# Reading a Proline-Rich Edge: A Two-Helix Binder on a Cupin Domain

The target is a cupin type-2 domain-containing protein from Nitrobacteraceae.

Target sequence: MMKKTIFGLSLAVLGLGAALAQQPAIKRTMLQKTDFPDGYAIVEAIAEITAGGAAGRHTHPGVETSYILEGEAELIIEGQPDRHLKAGDSFQIPAGVVHDAKVHGDKNLKVLGVYVVDKTKPLASPAP

Starting binder, the first template: QGISEQQMQQFMQQLEEDAEFNPENRLAHFAEHLKIVKKYAKGEKKYDKYIKMLEEKLKELEKQ

Folding the sequences together gives this model.
């Protein structure tokens, strides 16, 4: 699976300072989608979160099961103790549970995420 | 309390990207996002532009 070229091109060529100031902290690159079971989709994506940034508090309309490819983060799941995770670690987020990932250290966080979600709802929704 | 403007902008972008990846459910996704934004905005005027953008997008999608 290839990342969107447009994002990388914008960073490399034009107005680097301005482009970085406008760039969101998290970018998801969608890799695979398969409708299963009925009413749901299995979505695979790469989430990249900039060093010093965070995913932002959010929910998914289903279960996330994920693996950290690069970097380190504090994983904050409502109702659970915070966890420090790094490359090689995996985690799961229960359906509908508010969570966040705050990047730790100098590397961007890169996560392979697999989501089994209600296909009629957005993959991620903001939470307070 | 509530959703910050930075969160609103970030999730609006993610909504657009998700809709491109899952086009057959685009209408439902925007409708659900509008519902969520209204729930957390609680009538505060600073979110009015996002609500308007979502309502206009929904009208556009309903014509397809």

All structures and outcomes here are computed by a structure prediction model; no assay has measured any of them.

## The interhelical loop and the first contacts of helix 1

Trial 1 made one replacement, N22D, in the loop joining the binder's two helices. Once N22D is in the sequence, affinity is predicted to be unchanged. The binder's N22 lay against the target's K33; D22 stayed there and added a salt bridge to the same lysine. Opposite charges suit each other, but the new pairing brought no predicted gain, and the contacts do not say why. The template kept N22.

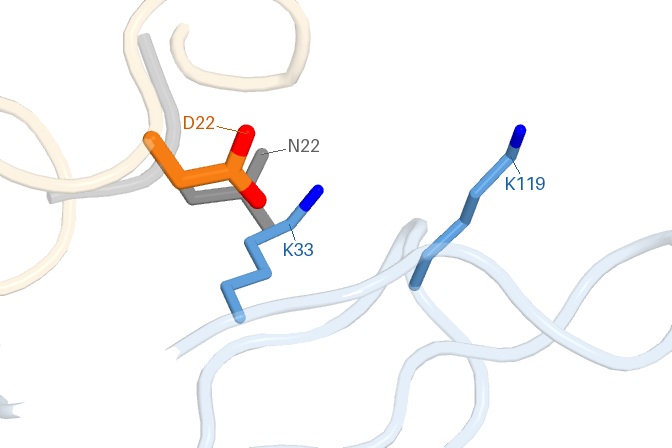
Close-up of N22D, with the old side chain in gray, the new one in orange and the target's K33 and K119 in blue. The close-ups each come from a single predicted structure, whose polar contacts are dashed; a bond that most other predictions lack is treated as absent in the text.

Trial 2 combined Q7Y/Q10Y on helix 1 with H29S on helix 2. It is binding to the target that is assessed for this variant, and it was predicted to bind far less strongly than the template. In the template, the side chains of Q7, Q10 and H29 all hydrogen-bonded to target backbone, at A127, at A55, and at K119 and K121 respectively. The model gave no trustworthy placement for the variant, so its new contacts cannot be read. Disturbing three polar contacts at once may have been costly, but the share of each replacement is unknown. The template was retained.

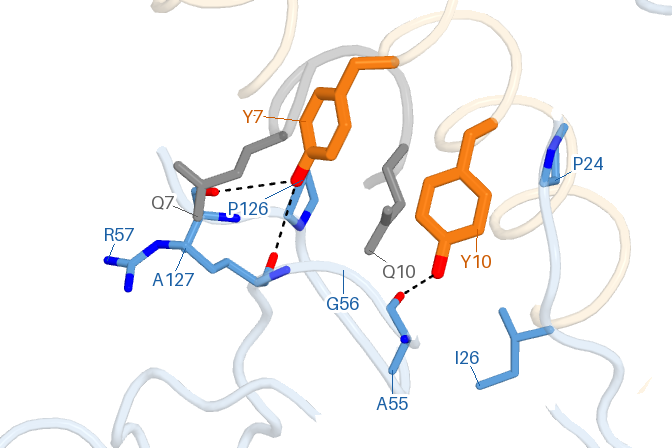
Close-up of Q10Y and Q7Y near the target's P24, I26, A55, G56, R57, P126 and A127.

Trial 3 joined G2S, in the N-terminal loop, to F11L on helix 1 and N22D in the interhelical loop. With G2S/F11L/N22D, the association of this binder with the target seemed, by prediction, to deteriorate greatly. The binder's G2 had only grazed the target's P128, whereas F11 lay against H58, A124, S125 and P126. Again no reliable pose emerged. Loss of the aromatic ring at 11 is a plausible cause, but this trial cannot separate it from the other two changes. The template was unchanged.

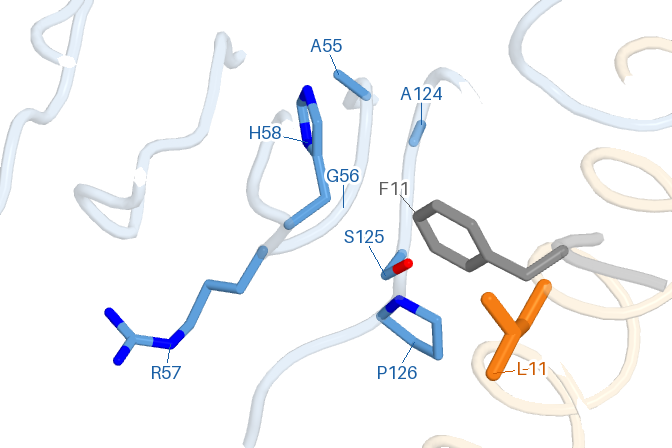
Close-up of F11L, the variant laid onto the earlier design's pose, near the target's A55, G56, R57, H58, A124, S125 and P126.

## The aromatic residues of helix 1

Trial 4 made F11L alone. Variant F11L behaved, in the model, as a severely compromised binder. The binder's L11 still touched the target's A124 and P126 but lost H58 and S125, and the binder's H33 came away from P126. The inference is that leucine, lacking a flat aromatic ring, covers this patch less fully. F11 stayed in the template.

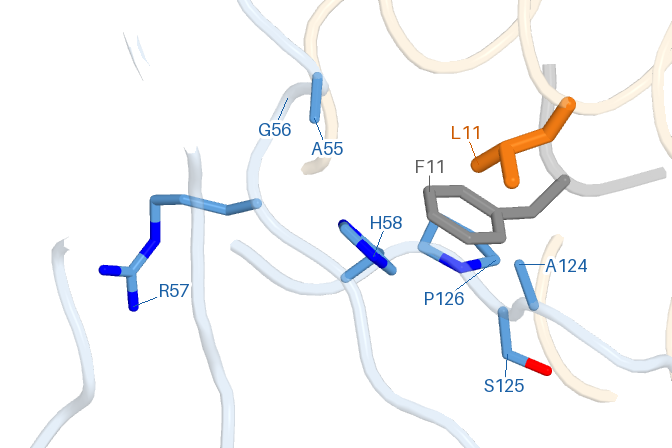
Close-up of F11L near the target's A55, G56, R57, H58, A124, S125 and P126.

Trial 5 replaced another phenylalanine, F21H, near the end of helix 1. Once the F21H variant is adopted, the binder is predicted to bind the target more loosely. The binder's F21 had spread over the target's M30, L31, Q32 and K33; H21 kept only M30, and the binder's Q10 lost its contact with I26. Histidine's smaller, more polar ring probably suits this largely greasy contact less well. F21 was kept.

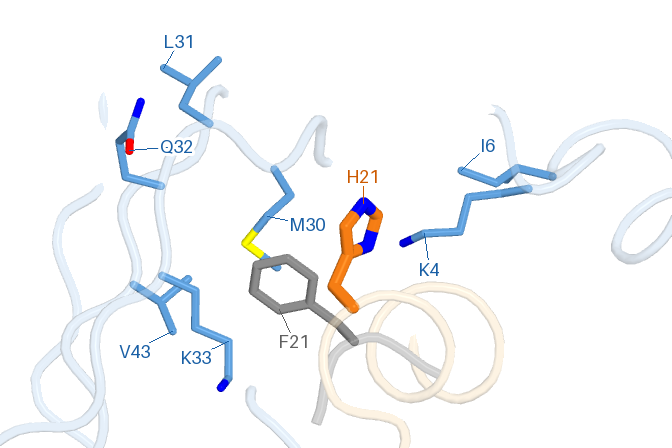
Close-up of F21H near the target's K4, I6, M30, L31, Q32, K33 and V43.

## Both helices along K121, P122 and P126

Trial 6 combined Q14A on helix 1 with E32D/I36A on helix 2. Once Q14A/E32D/I36A is in the sequence, affinity is predicted to be much lower. In the template, the binder's Q14 hydrogen-bonded to the target's R28, E32 lay along K121 and P122, and I36 sat on P126. The variant had no dependable pose. Both alanines remove side-chain bulk, which may have weakened the contact, but no single replacement can be blamed. The template did not change.

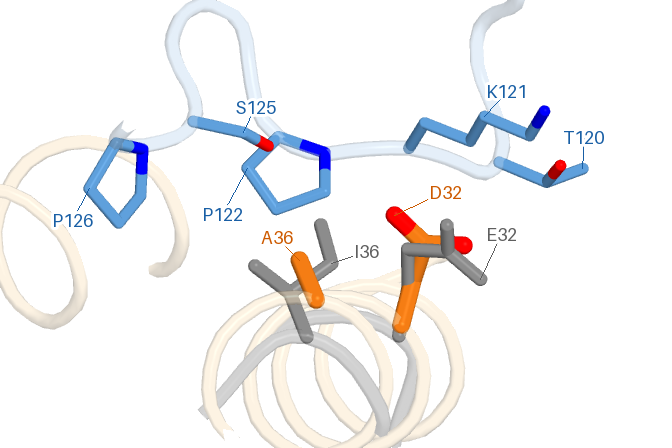
Close-up of E32D and I36A near the target's T120, K121, P122, S125 and P126.

Trial 7 placed Q10F/L15W/F21V together on helix 1. It is binding to the target that is assessed here, and the variant was predicted to bind less strongly than the template. The binder's F10 touched P24 and I26 but gave up the hydrogen bond to the backbone of A55. W15 moved from P122 to P126 and hydrogen-bonded to the backbone of A124, while V21 kept only M30. Nearby, Q14 lost R28 and D18 lost its hydrogen bond to the backbone of L123. Larger side chains gained some contacts at the expense of polar ones, a possible reason for the decline, though the three effects cannot be separated. The template was retained.

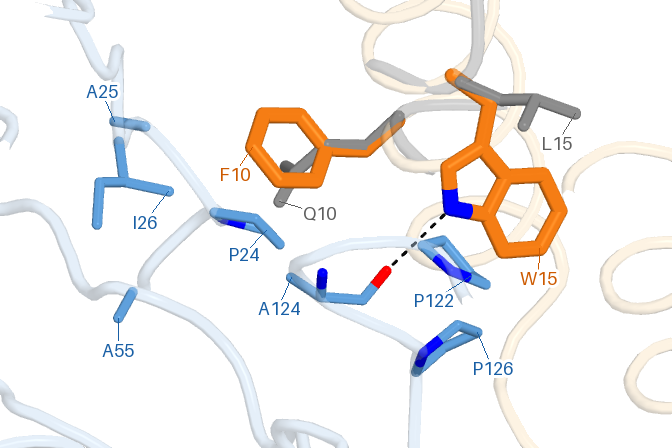
Close-up of Q10F and L15W, the old binder laid onto the new pose, near the target's P24, A25, I26, A55, P122, A124 and P126.

Trial 8 made E32D alone, on helix 2. With E32D, the association of this binder with the target seemed, by prediction, to improve. The binder's D32 touched the same two target residues as E32 had, K121 and P122. Both side chains are acidic and differ only in length, and the listed contacts do not explain the gain. D32 entered the template.

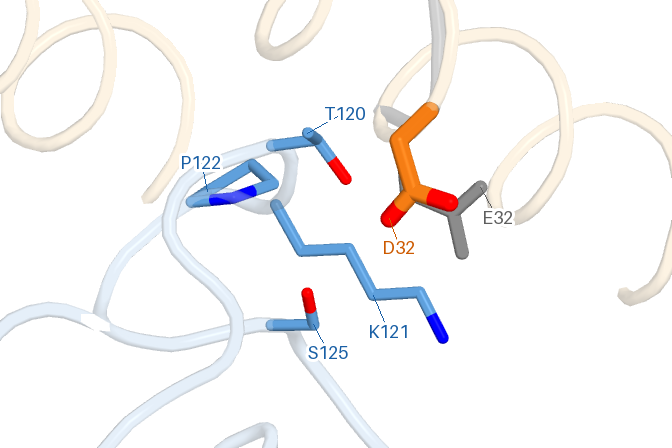
Close-up of E32D near the target's T120, K121, P122 and S125.

## The loop again, and the face of helix 2

Trial 9 returned to N22D, now alongside D32. Variant N22D behaved, in the model, as a severely compromised binder. This time the binder's D22 only grazed the target's K33 and K119, with no salt bridge, and the whole pose shifted: F11 left H58 for P122, and L15 left P122. An acidic side chain that does not settle against a lysine may gain little from its charge, though the shift clouds that reading. N22 remained in the template.

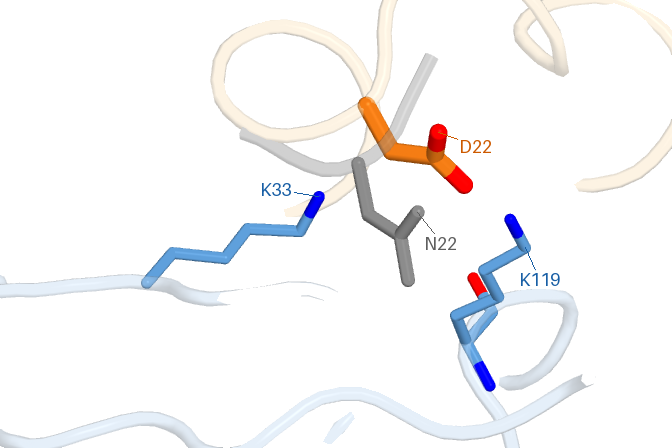
Close-up of N22D near the target's K33 and K119.

Trial 10 changed three residues of helix 2, H29K/D32E/H33Y, which restored the original glutamate at 32. Once this variant is adopted, the binder is predicted to bind the target more tightly. The binder's K29 kept a hydrogen bond to the backbone of K121 but lost the one to K119; E32 still lay on K121 and P122; Y33 covered P122 as well as P126. The larger aromatic ring at 33 may suit the two prolines, but the gain belongs to the set of three. All three entered the template.

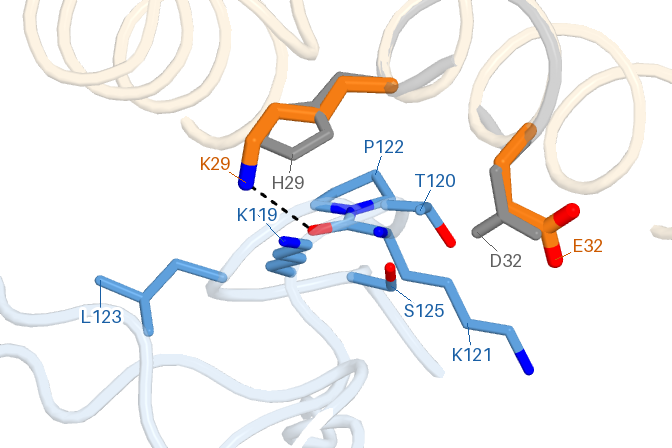
Close-up of H29K and D32E near the target's K119, T120, K121, P122, L123 and S125.

## The N-terminal loop and position 33

Trial 11 made I3L in the binder's N-terminal loop. Once I3L is in the sequence, affinity is predicted to be lower. The binder's L3 kept I3's contacts with the target's P126, A127 and P128, but the pose shifted: F11 exchanged H58 and A124 for P122, and Q14 lost R28. The two side chains have the same size and greasiness and differ in branching; the direct contacts do not explain the loss. I3 stayed.

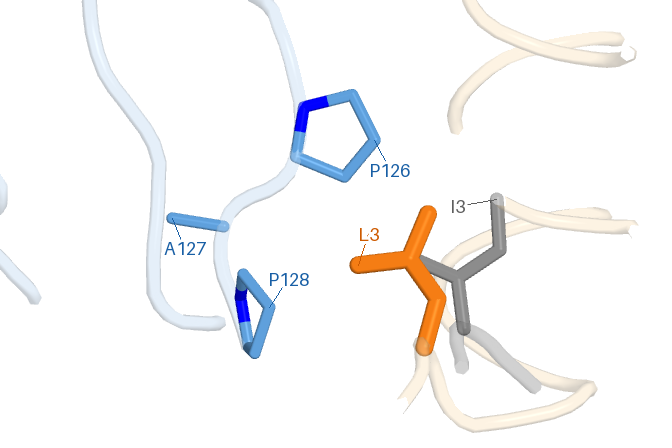
Close-up of I3L, the old binder laid onto the new pose, near the target's P126, A127 and P128.

Trial 12 made Y33F on helix 2. It is binding to the target that is assessed for the Y33F variant, and it was predicted to bind far less strongly than the template. The binder's Y33 had lain on the target's P122 and P126; no credible pose was found for F33. Phenylalanine keeps the ring and loses only the hydroxyl, so that polar group may matter, although no recorded hydrogen bond shows how. Y33 was kept.

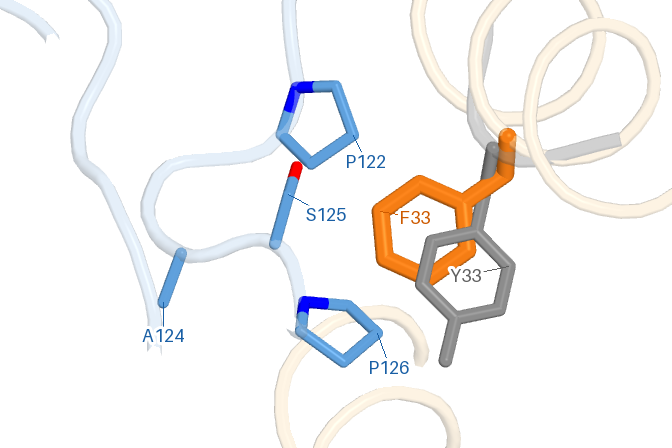
Close-up of Y33F, the variant laid onto the earlier design's pose, near the target's P122, A124, S125 and P126.

## Helix 1 beside I26 and R28, and its neighbors

Trial 13 made Q14N on helix 1. With Q14N, the association of this binder with the target seemed, by prediction, to improve. The binder's Q14 had hydrogen-bonded to the target's R28; the shorter N14 gave that up and only brushed I26 and A124. Meanwhile the binder's Q10 gained hydrogen bonds to the backbone of A25 and I26, and F11 moved from H58 and A124 to P122. The new polar contacts may have outweighed the lost one, but a similar move of F11 accompanied the decline in trial 11, so doubt remains. N14 entered the template.

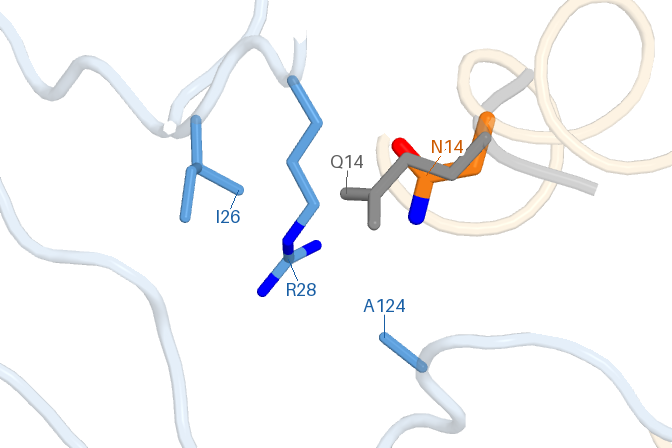
Close-up of Q14N near the target's I26, R28 and A124.

Trial 14 combined E16Y/E20Q on helix 1 with Y33W on helix 2. Variant E16Y/E20Q/Y33W behaved, in the model, as a severely compromised binder. The binder's residues 16 and 20 had little or no target contact before or after. W33 exchanged the target's P122 for P126, the pose shifted, and Q10 lost its hydrogen bonds to the backbone of A25 and I26. Tryptophan's bulk may fit poorly at 33, but the trial does not isolate it. The template was unchanged.

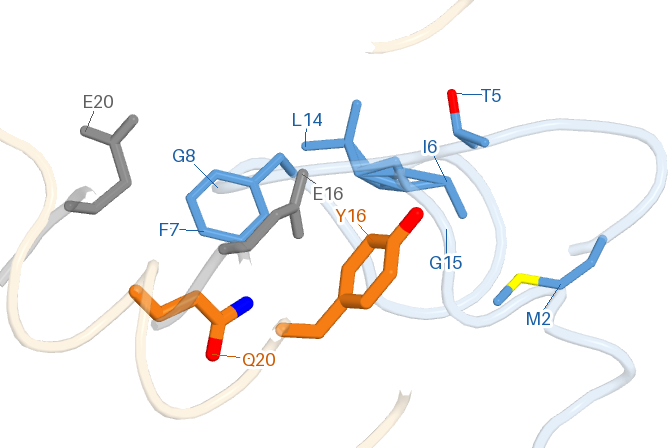
Close-up of E16Y and E20Q near the target's M2, T5, I6, F7, G8, L14 and G15.

Trial 15 tried N22D once more, now with K29, Y33 and N14 in place. Once the N22D variant is adopted, the binder is predicted to bind the target more tightly. The binder's N22 had touched the target's K33 and hydrogen-bonded to the backbone of K119; D22 formed a salt bridge with K33 instead. D18 gained P122 and I36 gained P126, while F21 lost M30, L31 and Q32. Opposite charge probably helps here, but only in a suitable setting, since the same pairing gave no gain in trial 1. D22 entered the template.

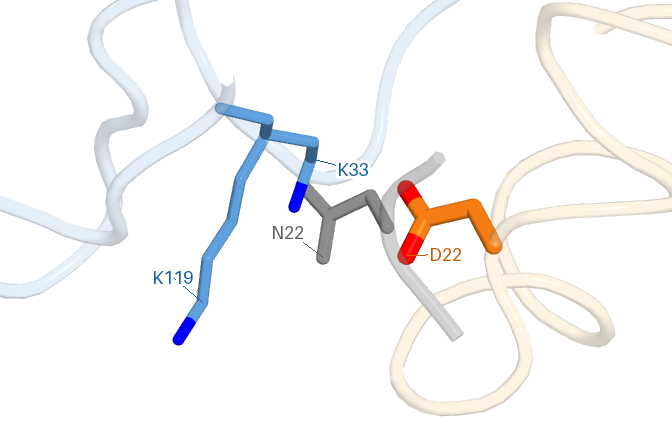
Close-up of N22D near the target's K33 and K119.

Trial 16 combined Q10Y/N14F/D18Q along helix 1. Once these are in the sequence, affinity is predicted to be much lower. The binder's Y10 touched P24 and I26 and hydrogen-bonded to R28, but Q10's hydrogen bonds to the backbone of A25 and I26 were gone. F14 covered R28, M30, L123 and A124, and Q18 held D18's contacts. The pose shifted, and Q7 lost its hydrogen bond to the backbone of A127. Two bulky rings may have displaced the helix, so that added contact did not mean better predicted binding. The template was retained.

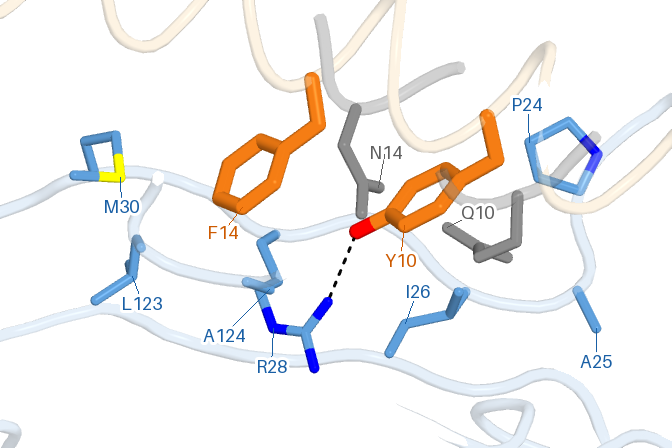
Close-up of Q10Y and N14F near the target's P24, A25, I26, R28, M30, L123 and A124.

## Positions 9 and 40

Trial 17 made Q9T on helix 1. It is binding to the target that is assessed for the Q9T variant, and it was predicted to bind about as strongly as the template. The binder's Q9 had only grazed the target's Q22, and T9 only grazed A19 and L20. Such slight contact probably leaves little to gain or lose. The template kept Q9.

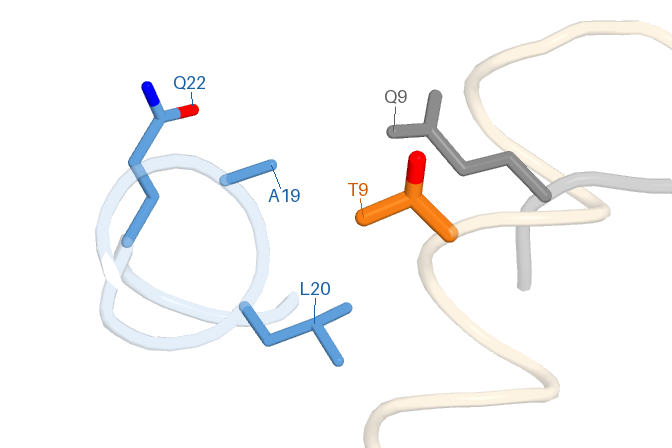
Close-up of Q9T near the target's A19, L20 and Q22.

Trial 18 made Y40E, toward the end of helix 2. With Y40E, the association of this binder with the target seemed, by prediction, to deteriorate greatly. The binder's Y40 had lain on the target's P126 and P128; E40 merely grazed P128, and I36 lost P126. A charged chain without a ring is probably a poor cover for prolines. Y40 stayed.

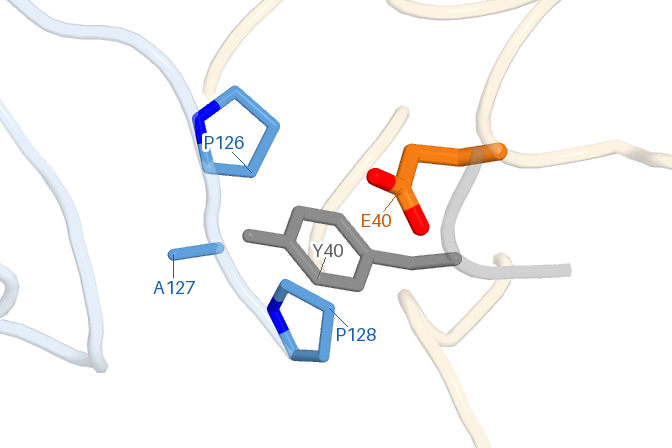
Close-up of Y40E near the target's P126, A127 and P128.

## The completed interface

The best design overall was the template left after trial 15. It carries Q14N, N22D, H29K and H33Y relative to the start, with the original E32, and is predicted to bind far better than the starting binder.

Final binder: QGISEQQMQQFMQNLEEDAEFDPENRLAKFAEYLKIVKKYAKGEKKYDKYIKMLEEKLKELEKQ

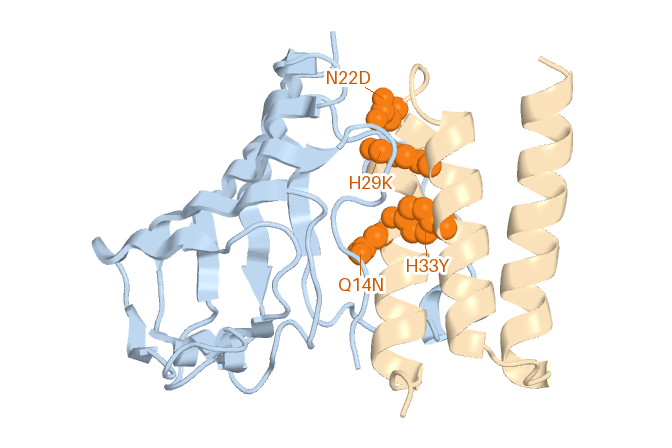
The whole final complex, with the target in pale blue, the binder in pale orange and the side chains that differ from the start as orange spheres.

## What this target wants from a binder

The predictions favor a greasy, partly aromatic surface against the target's proline-rich segment, P122 to P128. On the binder, F11 and Y40 are the clearest anchors: leucine at 11 and glutamate at 40 each brought a large predicted loss alone. Position 33 favors tyrosine; phenylalanine failed alone, and tryptophan failed in company. Isoleucine is preferred to leucine at 3, and I36 is best left alone, though its only test was in a combination.

Along the target's A25 and I26, the predictions favor a side chain at 10 that can hydrogen-bond to backbone. Every aromatic replacement there accompanied a loss, always with other changes. Position 14 favors a small polar asparagine; alanine and phenylalanine appeared only in losing sets. F21 is preferable to histidine, although its contacts can vary without harm.

Near the target's K33, an acidic residue at 22 can help, but its value depends on the rest of the binder, so it merits retesting as the template changes. At 32 either acid is workable, and the better choice may depend on its neighbors. What to avoid is lost aromatic cover on the prolines, charge placed against them, and bulk added to helix 1 at the cost of its polar contacts.